The site on DNA polymerase III subunit delta posed a problem of mixed chemistry: a binder had to cover a mostly helical patch of aliphatic side chains while accommodating the acidic and amide groups around it. All structures and outcomes described here were computed, and none was measured in an experiment.

Target sequence: METSFLTSHLLLTSGNMKTAATEYLQEKWSIESDFYPHLAWFGEEESALKIATVRNLQEHLSFAQTAKHPRYVIIIGIDSATIPAQNALLKIVEEPPAHTQLLLVGHELSAILPTIQSRCVLSVKTVAAPETTEAAEIYSQLVGTDIPVALNLAENYTDRAAALTLTVTLLTELHAQLEKRPSEKLREDLKVVISLKRQLEANCNVQLVVEEAFLQLI

Starting minibinder, 88 residues: MKEELDKAVKKYKKTGDKEELFKAIKDFSNDDLFLILARFIIKVFGGKLDKEKNRLFKEMYLSMRKEAKDRDEILKQIKRIINILMSN

Here is the predicted structure of the unmutated complex.
Amino acid sequence: METSFLTSHLLLTSGNMKTAATEYLQEKWSIESDFYPHLAWFGEEESALKIATVRNLQEHLSFAQTAKHPRYVIIIGIDSATIPAQNALLKIVEEPPAHTQLLLVGHELSAILPTIQSRCVLSVKTVAAPETTEAAEIYSQLVGTDIPVALNLAENYTDRAAALTLTVTLLTELHAQLEKRPSEKLREDLKVVISLKRQLEANCNVQLVVEEAFLQLI
Amino acid sequence: MKEELDKAVKKYKKTGDKEELFKAIKDFSNDDLFLILARFIIKVFGGKLDKEKNRLFKEMYLSMRKEAKDRDEILKQIKRIINILMSN
């Protein structure tokens, strides 16, 4: 299979970034992520992309790749990277190594340097949500509720992985609602959930940041 | 910390004395003070506050989370919130 290896891609999703990237690889380049041996992943869904990870990426790219088996390098969480980390990526994004396709994945376009944005083919992908019933029910219980109810719902979220899963399913649900019927409340609530995700990635106290977010979603 | 929180709230419910509750929480960390406040709201009001108390709590809580870094100020504001919520 032949693909263009010169132009980096930037993929935006409201859902799980690894899932979105996996589907994008299959749809765009016919790459099966579980099978293809020249595929490398950098970054994690639940943690901010750190400069140390960018340096590991740079080292990985120092090894040559052949045209017969192109290399695909997936960078998860570009929108959570610090400005220095994003700047460190700029040269690589602009001029990737030979036979290397970069795919950068993130949630929020406004958190990504315009210089990176301008050098990428931009795509948006909605991940088929695993069941969002729980997130939809939680959100419906929060909108217009009383403070003690919101706090009681938040009490269930003491585990960081569970809280991050909630933020992902809430982002999916709120994006779907916003597409169906735009509203200022939904836009504000998306900002609250995005901020919650960033706080969880930054190792803030899980229960406190969930409480604060739920109070804002009322 | 959840057990200590429940103990303090139960003591207040038995005695009605806010000063005993305030004494029980004085040595907790900033994070713990916010968690205690949340637990107090859940336990005491059971899921309902009148409209004015909802508005006041939300405003005070969010402002405190954003601006307050000093433990003594956080404790002072928590006491003020509890007094307002318990007033008629």

The starting design faced the target with helices 3 and 4 and the loop between them. Its nonpolar contacts centered on target I147, P148, L151, L208 and L215, while its polar side chains reached target D146, E155, N205, E211 and E212. Each variant was made from the best design so far, called the parent, and compared with it.

Mutating F to M at position 57, in binder helix 4, made the modelled interaction much weaker. The parent's phenyl ring lay against target I147, L151 and L215, whereas the variant could not be placed reliably on the target. Methionine is also hydrophobic, but its flexible chain was probably a poor substitute for a broad, rigid ring.

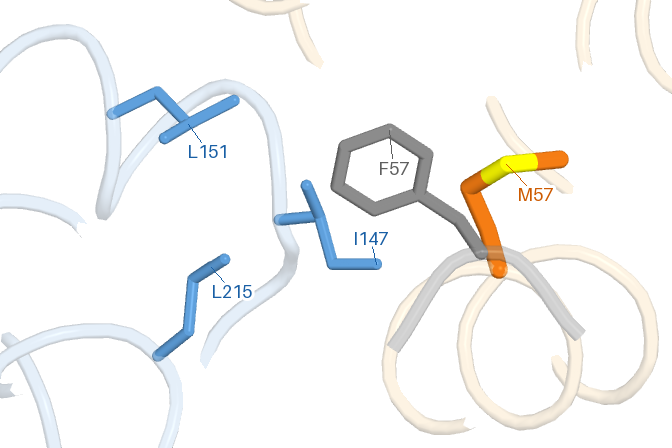
F to M at binder position 57, with the old side chain in gray, the new one in orange, and target I147, L151 and L215 in blue. The close-ups each come from a single predicted structure, whose polar contacts are dashed; the text follows the consensus of the predictions, so the two can differ.

The next variant combined F to L at position 34, K to R at position 48, Y to F at position 61 and R to K at position 65, and computed binding fell sharply. In the parent, F34 in helix 3 rested on target L208, and K48 in the loop grazed target D146 and P148. In helix 4, Y61 donated a hydrogen bond to target E211, and R65 formed a salt bridge with target E212. Removing the hydroxyl and shortening the basic side chain may have undermined these polar contacts, but the variant had no dependable binding geometry, and no single mutation could be blamed from this result.

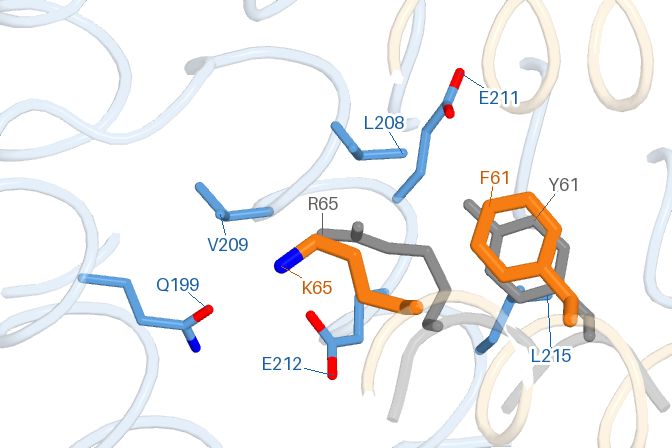
Y to F at binder position 61 and R to K at position 65, with target Q199, L208, V209, E211, E212 and L215.

Changing F to L at position 57 was expected to reduce affinity. The new side chain's contacts were uncertain. Leucine kept the position nonpolar, but it is smaller than phenylalanine and presumably spanned target I147, L151 and L215 less completely.

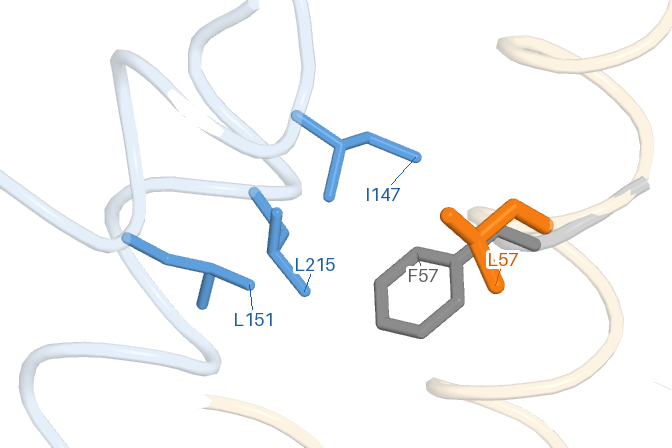
F to L at binder position 57, beside target I147, L151 and L215.

With D to L at position 31, L to I at position 49, N to D at position 54 and F to A at position 57, the modelled interaction became far weaker. The parent's D31 had formed a hydrogen bond with target N205, its L49 had covered target I147 and P148, and its N54 had bonded to target D146 and the I147 backbone. No credible complex emerged for the variant. Loss of the ring at 57 and a new negative charge near target D146 were both plausible causes, although the mutations were not separated.

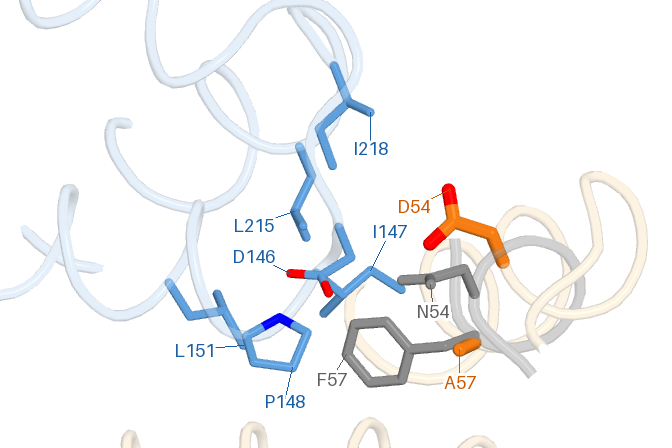
N to D at binder position 54 and F to A at position 57, with target D146, I147, P148, L151, L215 and I218.

Computed binding went down steeply on mutation of K to H at position 58. From helix 4, the lysine had donated a hydrogen bond to the backbone of target L215. The variant's placement was unresolved, but histidine, being shorter and mostly neutral, may have been unable to reach the same carbonyl.

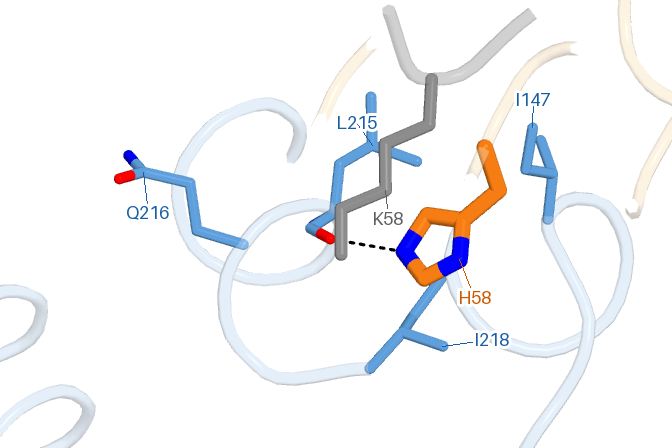
K to H at binder position 58, with target I147, L215, Q216 and I218.

A variant carrying F to Y at position 57 weakened the modelled interaction. Tyrosine retained the ring that had met target I147, L151 and L215, but its own contacts could not be established. The added hydroxyl may have been crowded or left without a partner among these nonpolar groups, suggesting that aromatic character alone was insufficient.

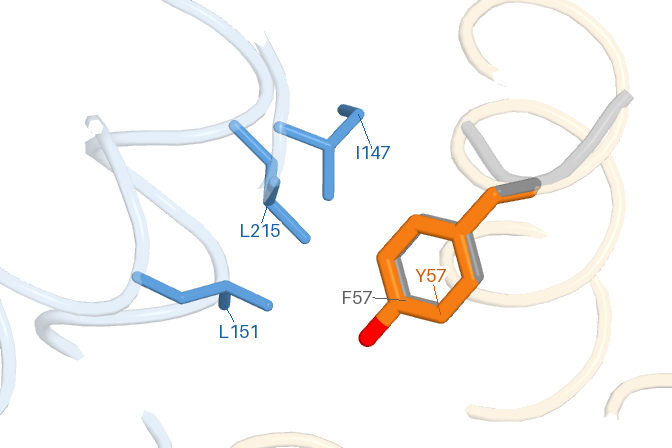
F to Y at binder position 57, facing target I147, L151 and L215.

On its own, R to K at position 65 was expected to reduce affinity greatly. The arginine had lain along target L208 while pairing with target E212, and the variant gave no trustworthy arrangement. Because the charge was conserved, the loss pointed to the reach or the flat, multidentate guanidinium group of arginine. This mutation could also have been enough to account for the earlier combination that contained it.

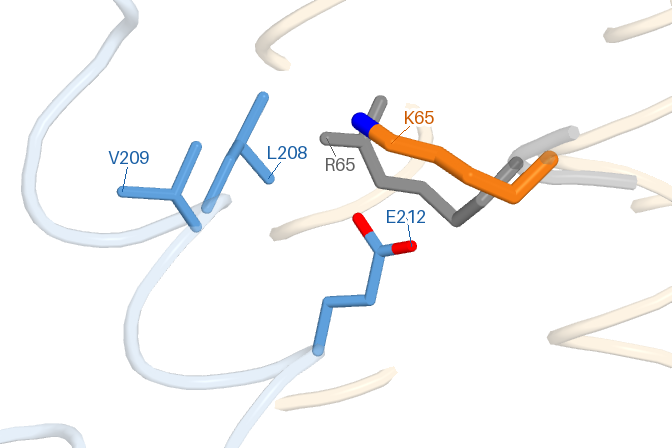
R to K at binder position 65, laid onto the parent's pose, with target L208, V209 and E212.

Mutation of F to R at position 57 sent computed binding far down. The variant had no well-defined position on the target. In the parent's geometry, a charged group would have faced target I147, L151 and L215, probably at a high cost in lost hydration.

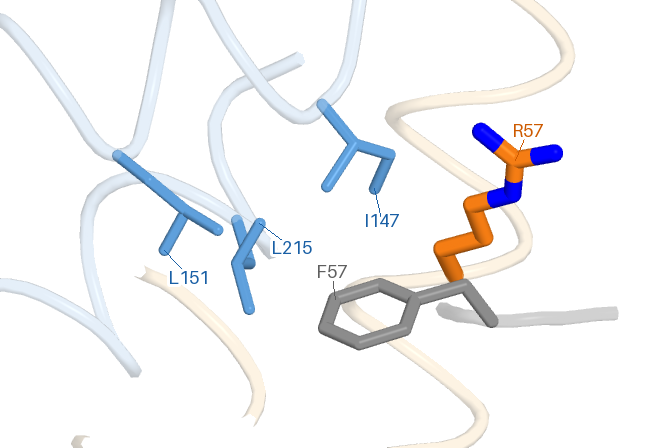
F to R at binder position 57, superimposed on the parent's pose, with target I147, L151 and L215.

The modelled interaction was much weaker after mutation of R to A at position 65. A methyl group could not form the salt bridge with target E212 and was unlikely to reach target L208, although the actual contacts remained undetermined. Together with the lysine variant, this suggested that the position depended on the shape of arginine as well as its charge.

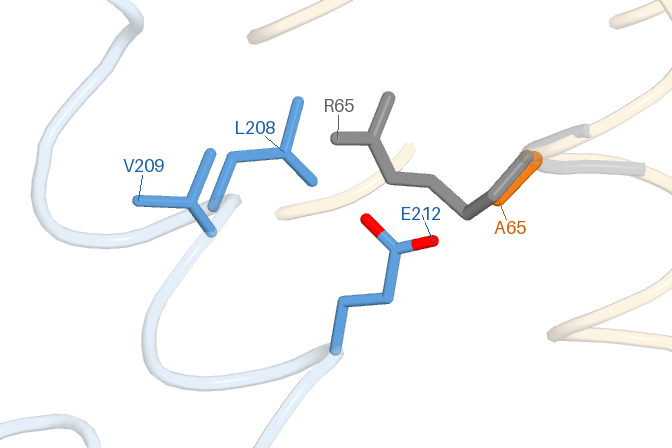
R to A at binder position 65, with target L208, V209 and E212.

Changing N to S at position 54, in helix 4, raised computed binding, and this variant became the parent. The asparagine had pressed against target I147 and formed hydrogen bonds with its backbone and with target D146, whereas serine only brushed I147. The contacts therefore did not explain the gain. One possibility was that those bonds had barely repaid the cost of desolvating the amide, and that a smaller residue let the helix settle more easily.

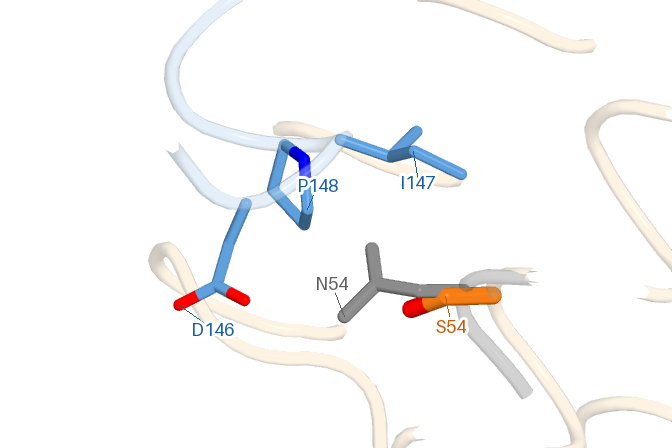
N to S at binder position 54, with target D146, I147 and P148.

On this parent, A to N at position 38 was expected to reduce affinity, and it was not kept. The alanine, in helix 3, sat against target L151. Asparagine preserved that contact and also reached target E211, with which it formed a hydrogen bond. Elsewhere, binder S54 gained contact with target I147, and binder Y61 lost contact with target E212. The added bond apparently did not compensate for placing a larger, polar group beside a leucine.

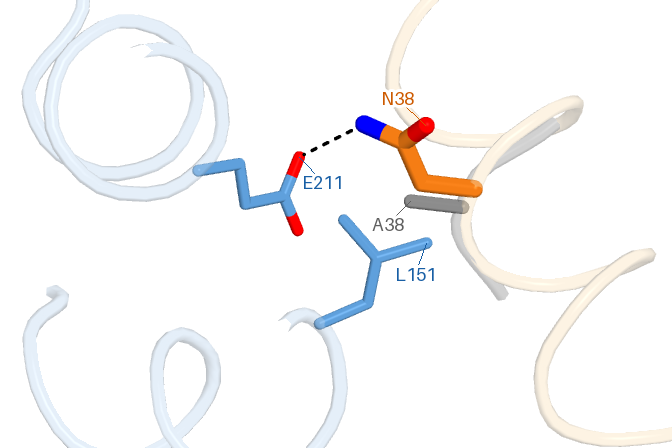
A to N at binder position 38, with target L151 and E211.

Combining L to I at position 35, R to I at position 39, K to E at position 48 and K to A at position 58 lowered computed binding substantially. In the parent's helix 3, L35 touched target Q207 and L208, and R39 paired with target E155. The variant, whose docking was uncertain, lacked the groups needed for that salt bridge and for the bond from binder K58 to the target L215 backbone. It also put an acid near target D146. Any of these changes could have contributed.

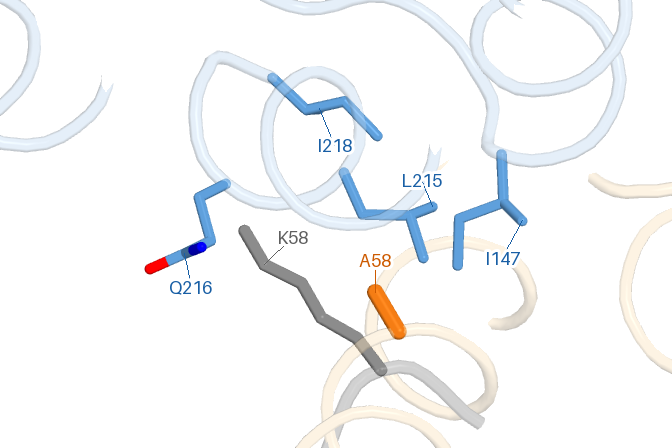
K to A at binder position 58, laid onto the parent's pose, with target I147, L215, Q216 and I218.

Another variant carried L to M at position 35, F to W at position 57, K to S at position 58 and R to G at position 65, and its modelled interaction was far weaker. Its contacts could not be assigned. The mutations altered the residue facing target Q207 and L208, enlarged the ring facing target I147, L151 and L215, and removed the long side chains bonded to the target L215 backbone and E212. Glycine may also have destabilized helix 4, but the individual effects were unknown.

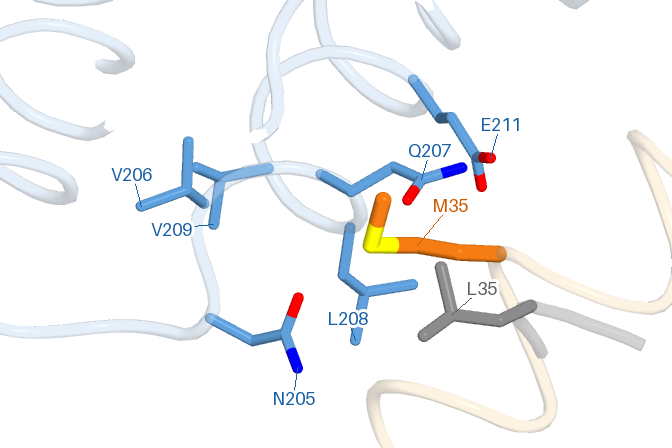
L to M at binder position 35, overlaid on the parent's pose, with target N205, V206, Q207, L208, V209 and E211.

Together, L to A at position 35, R to Y at position 39, K to L at position 58 and Y to R at position 61 were expected to reduce affinity markedly. The bound arrangement was again unclear. The parent's contacts with target Q207 and L208 would probably have shrunk, and its salt bridge to target E155 and side-chain bond to the target L215 backbone could no longer form. The variant also gave up the Y61 ring, which in this parent rested on target E212 and L215. The loss could not be divided among these changes.

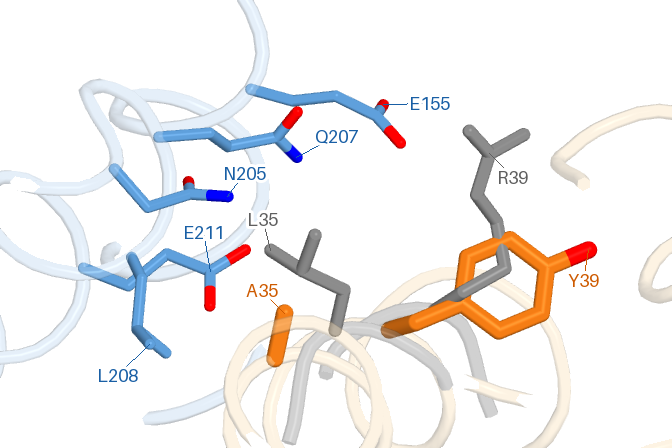
L to A at binder position 35 and R to Y at position 39, laid onto the parent's pose, with target E155, N205, Q207, L208 and E211.

Mutating R to K at position 71 left computed binding about the same, and the parent was retained. Neither residue, in binder helix 5, made a persistent contact with the target, consistent with a conservative exchange away from the interface.

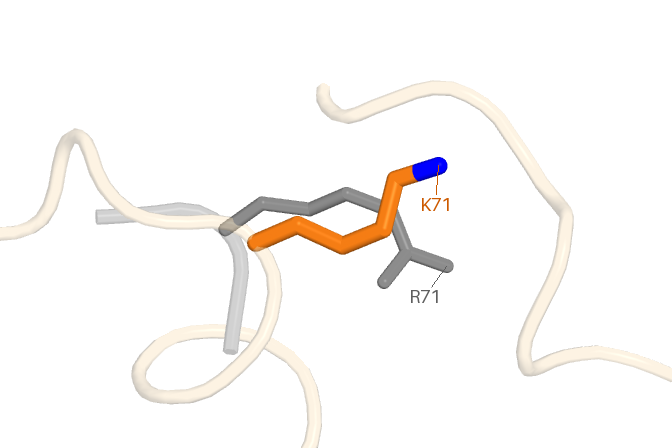
R to K at binder position 71, with no target residue near enough to be drawn.

With L to M at position 49, the modelled interaction grew stronger, and the mutation was carried forward alongside S54. Both the old and the new loop residue lay against target I147 and P148. Binder S54 gained contact with target I147, while binder Y61 lost contact with target E212, but the same shifts had accompanied the unfavorable mutation at position 38 and were unlikely to explain the gain. The unbranched methionine may simply have conformed better to the same surface.

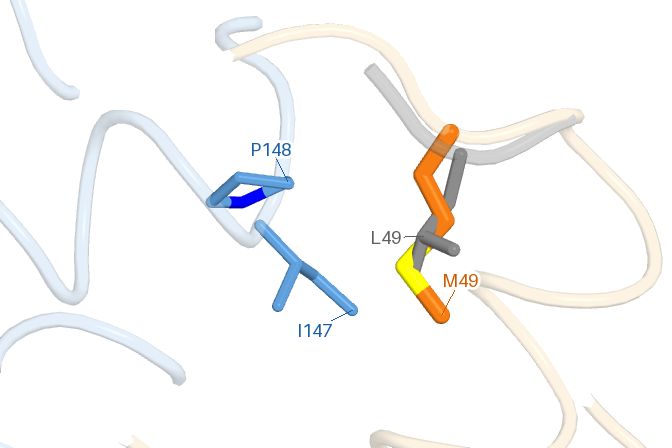
L to M at binder position 49, with target I147 and P148.

A variant with F to M at position 34, I to F at position 36, I to V at position 41 and I to V at position 42, all in helix 3, was expected to enhance affinity and was adopted. Binder M34 kept the contact with target L208, and position 36 had no lasting target contact before or after. Binder V41 still met target P148 and L151, while V42 retained target L151 and N152 but no longer touched E155. In helix 4, Y61 and R65 both gained close contact with target E212. Slimmer side chains on helix 3 may have allowed helix 4 to seat better, although no mutation could be credited individually.

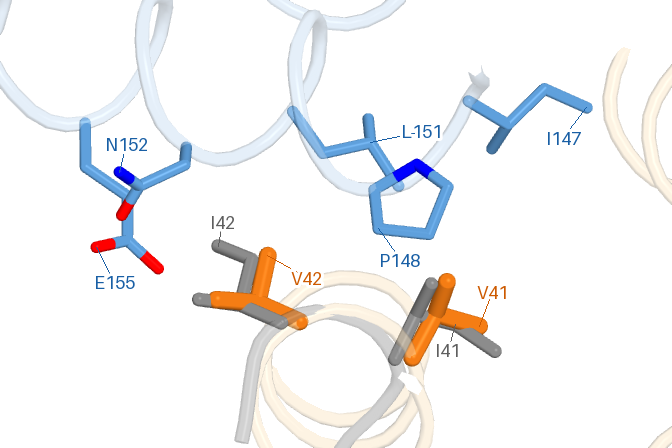
I to V at binder positions 41 and 42, with target I147, P148, L151, N152 and E155.

This variant was the best design overall, differing from the start by M34, F36, V41, V42, M49 and S54. Its computed binding was far stronger than that of the starting design, and its interface was predicted with confidence.

Final sequence: MKEELDKAVKKYKKTGDKEELFKAIKDFSNDDLMLFLARFVVKVFGGKMDKEKSRLFKEMYLSMRKEAKDRDEILKQIKRIINILMSN

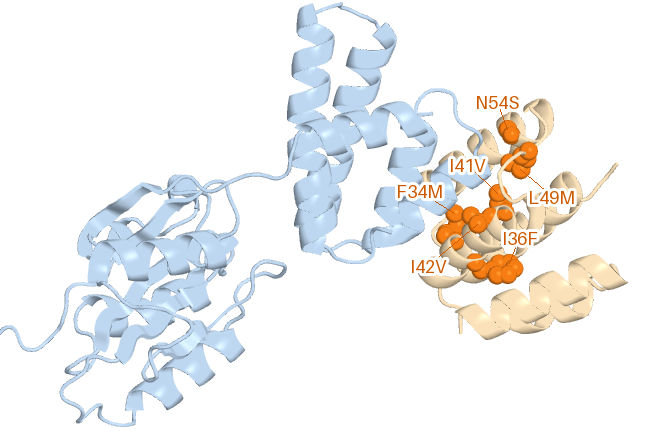
The whole final complex, with the target in pale blue, the binder in pale orange and the side chains that differ from the start as orange spheres.

For this target, the predictions favored a nonpolar center built around binder F57, set against target I147, L151 and L215. Around it they favored modest or flexible side chains: binder A38, V41 and V42 over target L151, M49 on target P148, S54 beside target I147, and M34 and L35 on target L208. Support for M34, V41 and V42 came only as a group, together with F36. At the edge, the favored design used long basic residues, with K58 reaching the target L215 backbone and R65 pairing with target E212. It also retained R39 against target E155 and Y61 over target E212 and L215, although neither was mutated alone.

The predictions argued against replacing binder F57 with M, L, Y or R, placing an amide at position 38, or shortening K58 or R65, even when the charge at 65 was kept. Extra hydrogen bonds were not a dependable guide to computed binding, which appeared to benefit more from a well-fitted hydrophobic surface with its basic anchors left in place.